The target is holo-[acyl-carrier-protein] synthase from Caldicellulosiruptor bescii.

Target sequence: MIFNIGIDVVEVDRFKDMKRFDEFLKRVFTSCELEYIKQKRYNPETIAGYFAAKEAVAKALSTGVVFCFKDIEIQKGKTGCPMVKLYNRAEALCFELGIKNIVVSISHQKSVAVAVAIAEK

Starting minibinder: SFTEEDVRELREVVTELQEAMARGGRVDAEDVREVLEAFSEGGAAALIRALRRAADSMRRRAQ

This is the structural model for those sequences.
Amino acid sequence: MIFNIGIDVVEVDRFKDMKRFDEFLKRVFTSCELEYIKQKRYNPETIAGYFAAKEAVAKALSTGVVFCFKDIEIQKGKTGCPMVKLYNRAEALCFELGIKNIVVSISHQKSVAVAVAIAEK
Amino acid sequence: SFTEEDVRELREVVTELQEAMARGGRVDAEDVREVLEAFSEGGAAALIRALRRAADSMRRRAQ
């Protein structure tokens, strides 16, 4: 059963000449995500995609609660498909809401990244 | 590749979806399937169309 859907659109240019870039990355992304971003040589499209995915998941779970970005981790699955791992407040909210699964898809374009998250009971 | 018009239209339909959700609208499994299929196809037209149908469906349910 579908509990909710979250969608976000993020401009790629946001990450091309960002001030305090390292500070932003460390605040938003988990260590695992940063390792992957580094492997992709800090490609702005990759960063925008992961950020859009985290935002989409937050929206799919949100009932007015603000999550720490690091509580939502985007992982690379075996086939390269994005997967979601939740921690702390986000994980607790899933248990409270009876959410069994979250599916994420990311569309990477030159100018934008678009992400959708589907929360399922 | 998405044009500037595609991006504007996409942002509009996402806003419509978010407004419908705020009014209590919910997507069904068919809408979700179409959205996920559109992401797999990767074209702007397919994605915008699927999201618009989902937004319309949500508005109907929210009354």
């Amino acid at each position: 059963m579908i509990f909710n859907i979250g969608i976000d659109v993020v401009e790629v240019d946001r990450f091309k000449d960002m001030k305090r870039f390292d500070e932003f990355l460390k605040r938003v992304f988990t260590s695992c995500e940063l390792e992957y971003i580094k492997q992709k040589r800090y490609n702005p499209e990759t960063i925008a995609g992961y950020f859009a995915a985290k935002e989409a998941v937050a929206k799919a779970l949100s009932t007015g609660v603000v999550f720490c970005f690091k509580d939502i981790e985007i992982q690379k699955g075996k086939t390269g498909c994005p997967m979601v791992k939740l921690y702390n407040r986000a994980e607790a909210l899933c248990f409270e809401l009876g959410i069994k699964n979250i599916v994420v898809s990311i569309s990477h374009q030159k100018s934008v990244a678009v992400a959708v998250a589907i929360a399922e009971k | 590749s998405f044009t500037e018009e595609d991006v504007r239209e996409l942002r509009e339909v996402v806003t419509e979806l978010q407004e419908a959700m705020a009014r209590g609208g919910r997507v069904d499994a068919e809408d979700v399937r179409e959205v996920l299929e559109a992401f797999s196809e990767g074209g702007a037209a397919a994605l915008i169309r699927a999201l618009r149908r989902a937004a319309d469906s949500m508005r109907r349910r929210a009354q």

All structures and changes in binding described here are computed predictions, not measurements.

Round 1 gives the binder tyrosine in place of Phe2 and alanine in place of Val32. Against the starting design, the variant wins on predicted affinity by a wide margin. Tyr2, in the opening loop, still rests against target Gln109 and adds a backbone hydrogen bond to it, while the smaller Ala32 in helix 2 retains target Ile2 and Ile118. New contacts also form with target Asn4, Ile5 and Val9. Neither mutation can be credited alone, and both pass into the incumbent.

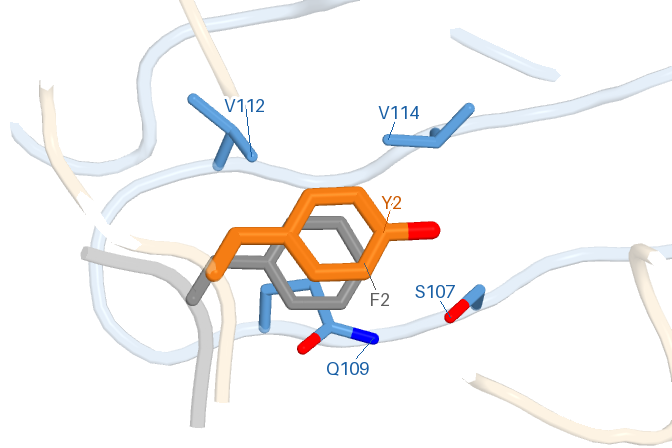
Tyrosine (orange) in place of Phe2 (gray), with target Ser107, Gln109, Val112 and Val114 (blue). These views use one predicted model apiece and draw its polar contacts as dashes; the text follows the consensus of the predictions, so the two can differ.

Round 2 puts phenylalanine in place of Leu10. The variant's predicted engagement with the target fades sharply. Leu10, in helix 1, lies against target Val9 and Val114, and the variant cannot be reliably placed on the target. The ring may be too bulky for this spot, and leucine stays.

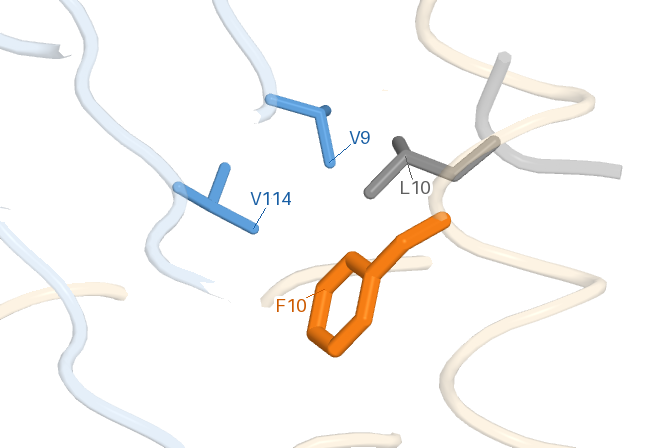
Phenylalanine in place of Leu10, with target Val9 and Val114.

Round 3 combines leucine in place of Val27, isoleucine in place of Leu36 and tyrosine in place of Met58. This sequence is predicted to bind much more loosely. Loop residue 27 keeps target Ile2 and Ile5 but loses Asn4, and residue 36 still meets target Ile118. In helix 3, where methionine only grazes target Ile5, Tyr58 hydrogen-bonds to that residue's backbone and to target Asn4. These contacts do not readily explain so large a loss, and the incumbent stands.

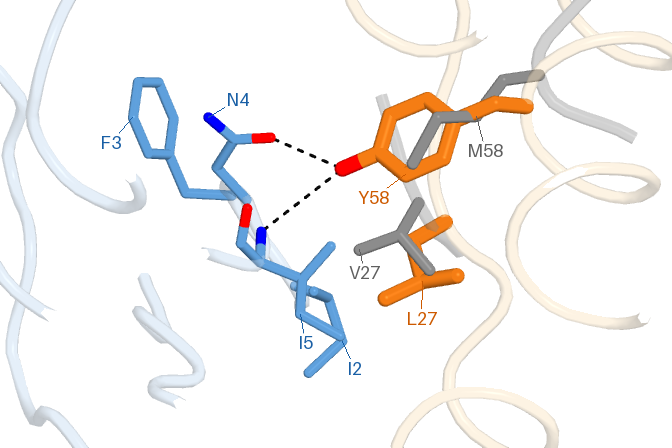
Leucine in place of Val27 and tyrosine in place of Met58, with target Ile2 through Ile5.

Round 4 introduces glutamine in place of Val7, serine in place of Met21 and leucine in place of Val27. Together they seem to diminish modelled affinity greatly. The original side chains cover target Val112, Ile5 and their neighbours, whereas the variant finds no dependable binding position. Making two hydrophobic contacts polar may contribute, though Leu27 is also suspect. None is kept.

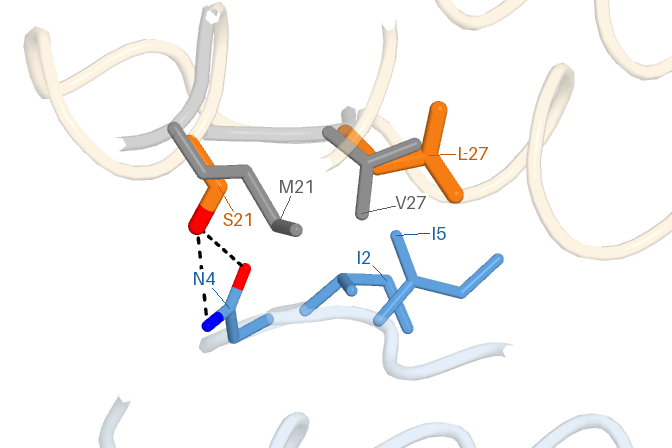
Leucine in place of Val27 and serine in place of Met21, with target Ile2, Asn4 and Ile5.

Round 5 tries lysine in place of Arg11, isoleucine in place of Ala32 and tyrosine in place of Phe39. Should these be adopted, the target is expected to be held far more weakly. In the incumbent, Arg11 pairs with target Glu11, Ala32 meets target Ile2 and Ile118, and Phe39 in helix 2 spans the target strands at Ser105–Ser107 and Val114–Val116. The variant's placement is too uncertain to show which contact suffers, and it is dropped.

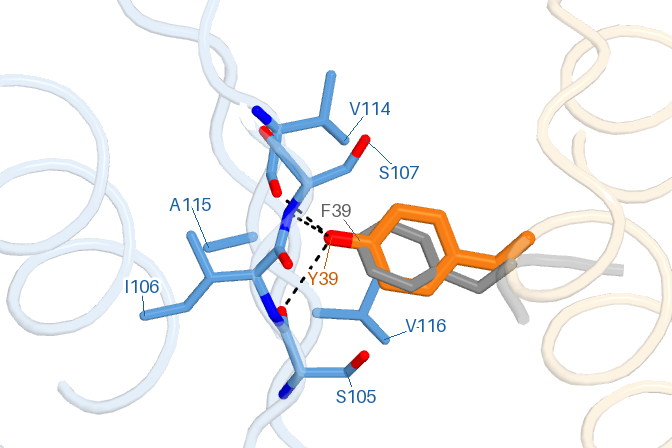
Tyrosine in place of Phe39, with target Ser105–Ser107 and Val114–Val116.

Round 6 puts tryptophan in place of Ser1. The effect on computed binding is strongly negative. Either terminal residue merely brushes target Gln109 and Lys110, but farther away Val27 loses target Asn4 and Val35 loses target Val116. The binder may shift as a whole, since the local contacts offer no explanation. Serine remains.

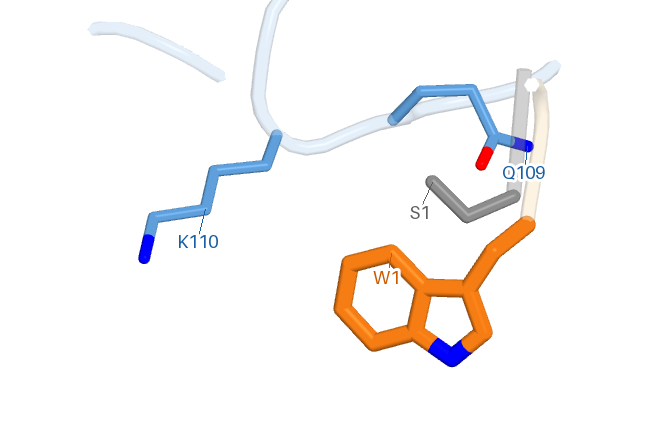
Tryptophan in place of Ser1, with target Gln109 and Lys110.

Round 7 pairs phenylalanine in place of Leu17 with leucine in place of Gly25. Against the incumbent, the variant loses heavily on predicted affinity. Phe17 in helix 1 presses on target Ile5 and Ile7, which Leu17 only skims. However, Leu25 lacks glycine's faint contact with target Asn4, and Val27 also loses that residue. Either added bulk or a less flexible loop could be responsible, and both mutations are discarded.

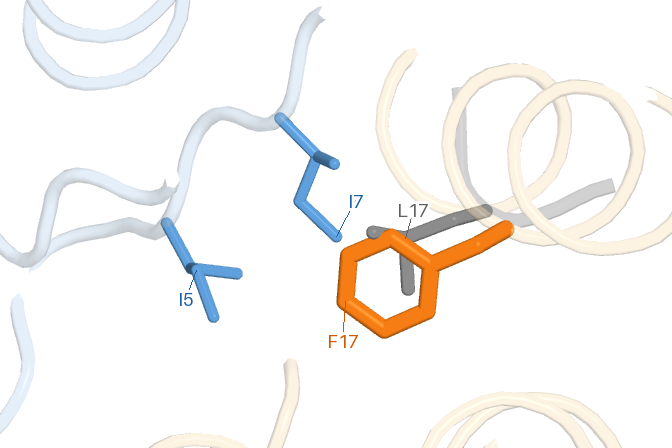
Phenylalanine in place of Leu17, with target Ile5 and Ile7.

Round 8 tests lysine in place of Arg11 alone. The variant's predicted engagement with the target intensifies. This helix 1 residue gives up a hydrogen bond to the backbone of target Val9 but still lies against it, and now packs against target Glu11 while preserving their salt bridge. The shorter cation may simply fit better. Lys11 joins the incumbent, which suggests that the loss in round 5 involves the other mutations.

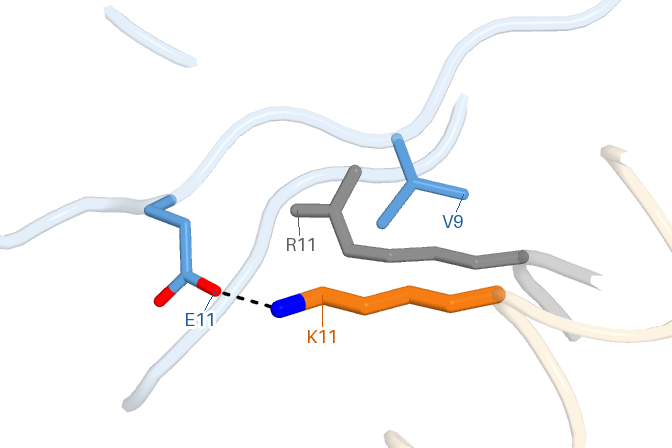
Lysine in place of Arg11, with target Val9 and Glu11.

Round 9 brings methionine in place of Val7 and tryptophan in place of Phe39. The sequence containing both is predicted to bind far more loosely. Val7 in helix 1 sits on target Val112 and Phe39 already lies close against the target's strands, so larger residues may lack room. No trustworthy complex emerges to confirm this, and neither mutation is retained.

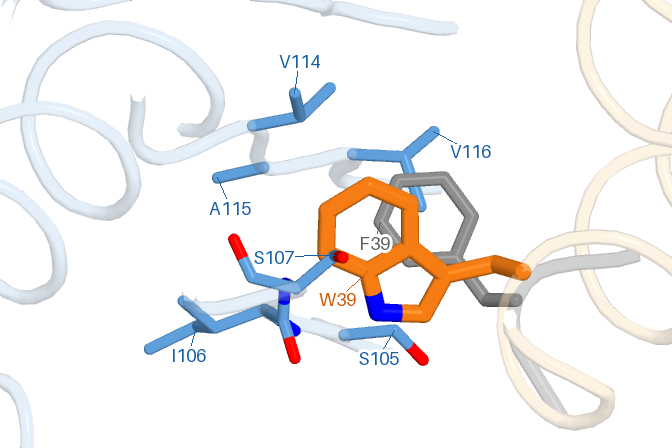
Tryptophan in place of Phe39, superimposed on the earlier design's pose, with target Ser105–Ser107 and Val114–Val116.

Round 10 puts asparagine in place of Phe39. The mutation seems to enhance modelled affinity. Asn39 covers less surface than the ring but still touches target Val114 and Val116, and it hydrogen-bonds to the target's Ser105 side chain and Ser105 and Val114 backbones. Leu36 newly reaches target Val103, Val104 and Ser105, although Ala32 loses target Ile2 and Leu51 loses target Ile7. A smaller residue plausibly lets helix 2 settle against the strands. Asn39 is carried forward.

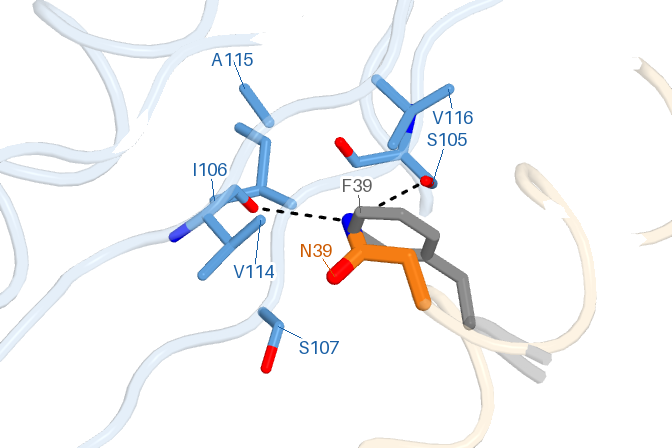
Asparagine in place of Phe39, with target Ser105–Ser107 and Val114–Val116.

Round 11 tries isoleucine in place of Val27. Should it be adopted, the target is expected to be held about equally tightly. Both β-branched residues rest on target Ile5, so the extra carbon apparently adds little, even though Ala32 regains target Ile2. The incumbent keeps valine.

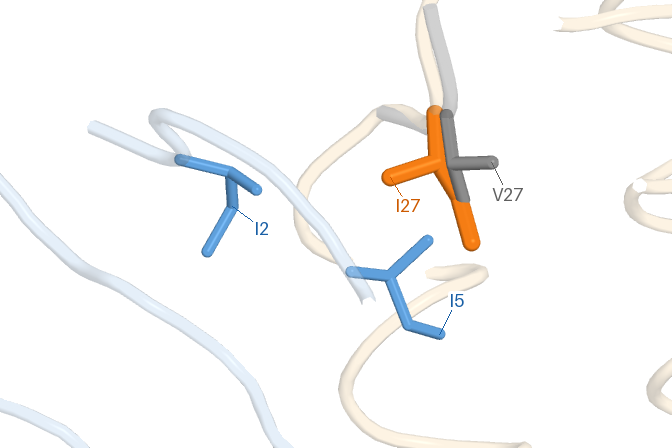
Isoleucine in place of Val27, with target Ile2 and Ile5.

Round 12 combines glutamine in place of Met21, tyrosine in place of Arg33 and valine in place of Leu51. Their joint effect on computed binding is positive. Gln21 in helix 1 exchanges hydrophobic contact with target Ile5 for hydrogen bonds to its backbone and to target Asn4. Tyr33 in helix 2 replaces a salt bridge to target Glu120 with a hydrogen bond and lays its ring on target Ile2 and Ile118. Val51 in helix 3 firms up a marginal contact with target Ile7, and Val27 recovers target Ile2 and Asn4. Any of these could help, and all three mutations enter the incumbent.

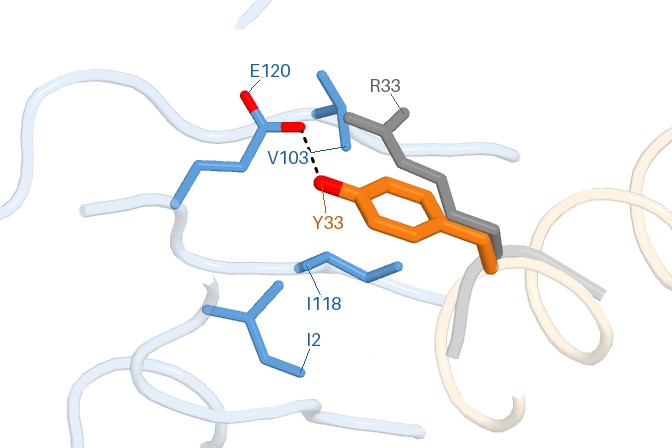
Tyrosine in place of Arg33, with target Ile2, Val103, Ile118 and Glu120.

Round 13 introduces alanine in place of Leu17, leucine in place of Tyr33 and valine in place of Leu47. Against the incumbent, the variant loses badly on predicted affinity. None of the smaller residues keeps a stable hold on the target, and hydrogen bonds from Gln18 to target Ile7 and from Gln21 to target Asn4 disappear. Losing the tyrosine contacts is a plausible cause, although the two original leucines, at the fringe of the interface, may support the binder's fold. The incumbent is unchanged.

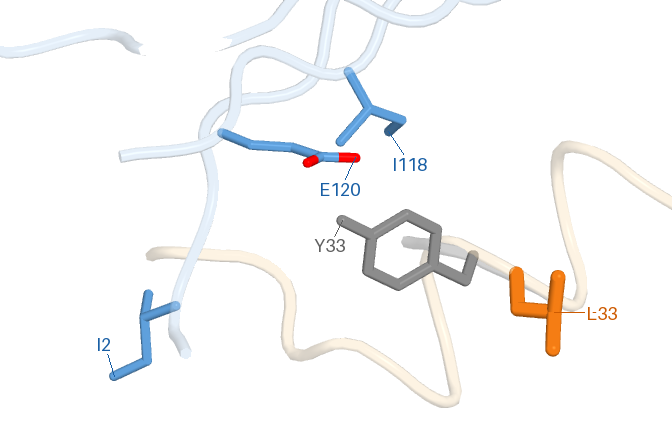
Leucine in place of Tyr33, with target Ile2, Ile118 and Glu120.

Round 14 puts lysine in place of Val7. The variant's predicted engagement with the target remains roughly steady. Lys7 preserves contact with target Val112 and adds a salt bridge to target Glu11 and a hydrogen bond to target Ser111. The cost of desolvating and ordering a flexible, charged side chain may cancel these gains. Val7 stays.

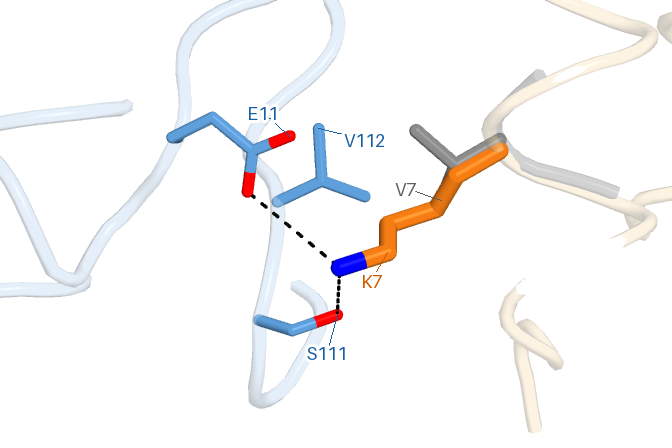
Lysine in place of Val7, with target Glu11, Ser111 and Val112.

Round 15 brings glutamine in place of Tyr2, phenylalanine in place of Gln18 and leucine in place of Ala32. This sequence is predicted to bind much more loosely. Its position on the target is unresolved, so only the old contacts offer clues. Gln2 removes the ring beside target Gln109, the Phe18 side chain in helix 1 cannot hydrogen-bond to the target's Ile7 backbone, and Leu32 may crowd target Ile118. All are set aside.

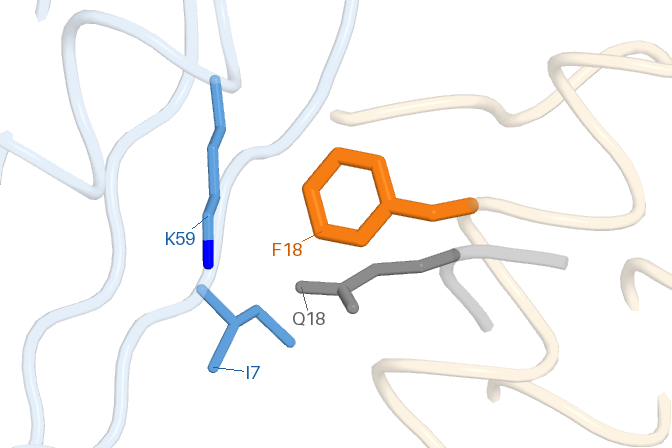
Phenylalanine in place of Gln18, superimposed on the earlier design's pose, with target Ile7 and Lys59.

Round 16 tests tyrosine in place of Asn39, alanine in place of Ser40 and threonine in place of Gly42. The combination seems to diminish modelled affinity severely. Tyr39 trades asparagine's hydrogen bonds for others to the backbones of target Ile106 and Ser107, while residues 40 and 42 lose slight contacts with target Ser105 and Gln109. Farther off, Val27 and Ala29 leave target Ile2, and Gln18 loses its bond to target Ile7. The ring may displace the binder, though its effect is not isolated. The incumbent stands.

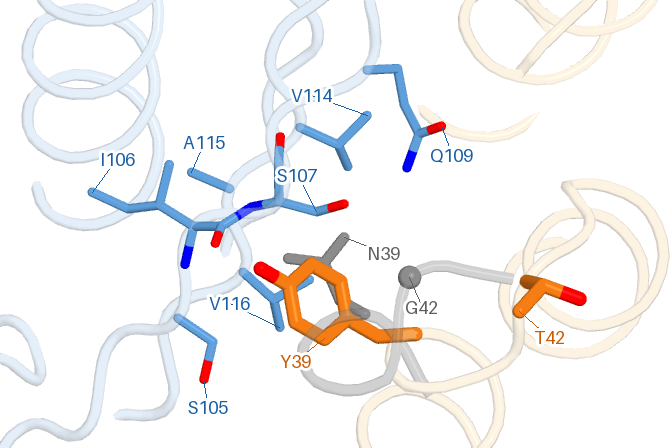
Tyrosine in place of Asn39 and threonine in place of Gly42, with target Ser105–Ser107, Gln109 and Val114–Val116.

Round 17 pairs phenylalanine in place of Tyr2 with alanine in place of Asn39. Should both be adopted, the target is expected to be held about as tightly as before. Phe2 maintains contact with target Gln109. Ala39 keeps only target Val116 and makes no hydrogen bonds, while Leu47 gains target Val114. Unless the mutations offset each other, this suggests that the Tyr2 hydroxyl is dispensable and that compactness matters more than hydrogen bonding at position 39. Neither is carried forward.

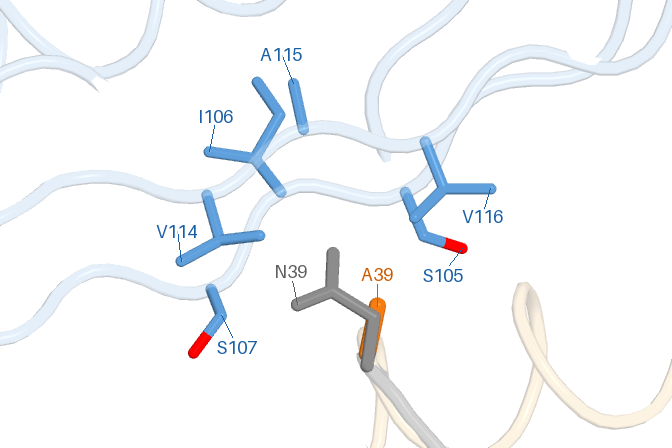
Alanine in place of Asn39, with target Ser105–Ser107 and Val114–Val116.

The best design overall is the incumbent from round 12, which is predicted to bind far better than the starting minibinder and differs from it at Tyr2, Lys11, Gln21, Ala32, Tyr33, Asn39 and Val51.

Final sequence: SYTEEDVRELKEVVTELQEAQARGGRVDAEDAYEVLEANSEGGAAALIRAVRRAADSMRRRAQ

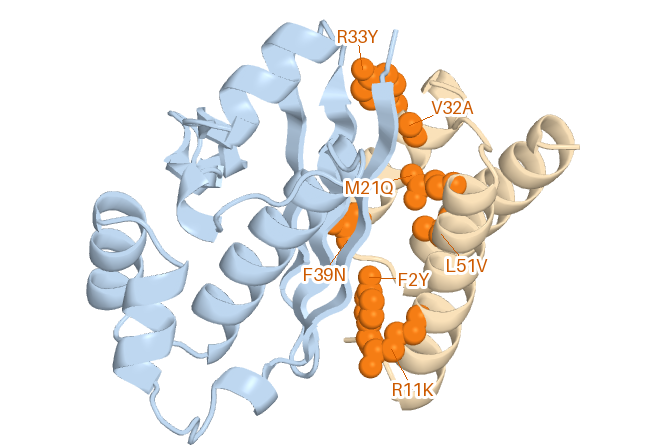
The final complex, with the target in pale blue, the binder in pale orange and side chains that differ from the start as orange spheres.

The predictions favor a binder that covers the target's hydrophobic strands with modestly sized aliphatic side chains. Val7, Leu10 and Val14 in helix 1, with Val51 in helix 3, cover target Ile7, Val9, Val112 and Val114. Val27, Ala32, Val35 and Leu36 cover target Ile2, Ile5, Val116 and Ile118. The clearest gains, each from a single mutation, come from lysine at binder position 11, beside target Glu11, and compact asparagine at position 39, over target Ser105 and Val116, where alanine may also serve. Less direct evidence supports an aromatic ring at position 2 against target Gln109, glutamines at 18 and 21 that bond to the backbone of target Ile7 and Ile5, and tyrosine at 33 reaching target Ile2, Ile118 and Glu120.

The predictions disfavor phenylalanine at binder position 10 and tryptophan at position 1. They also caution against tyrosine or tryptophan at 39, larger residues at 32, and leucine at 27 or 33, although these appear only alongside other mutations. Extra hydrogen bonds or salt bridges do not by themselves ensure tighter predicted binding, which appears to depend more on side chains that let the whole interface stay seated.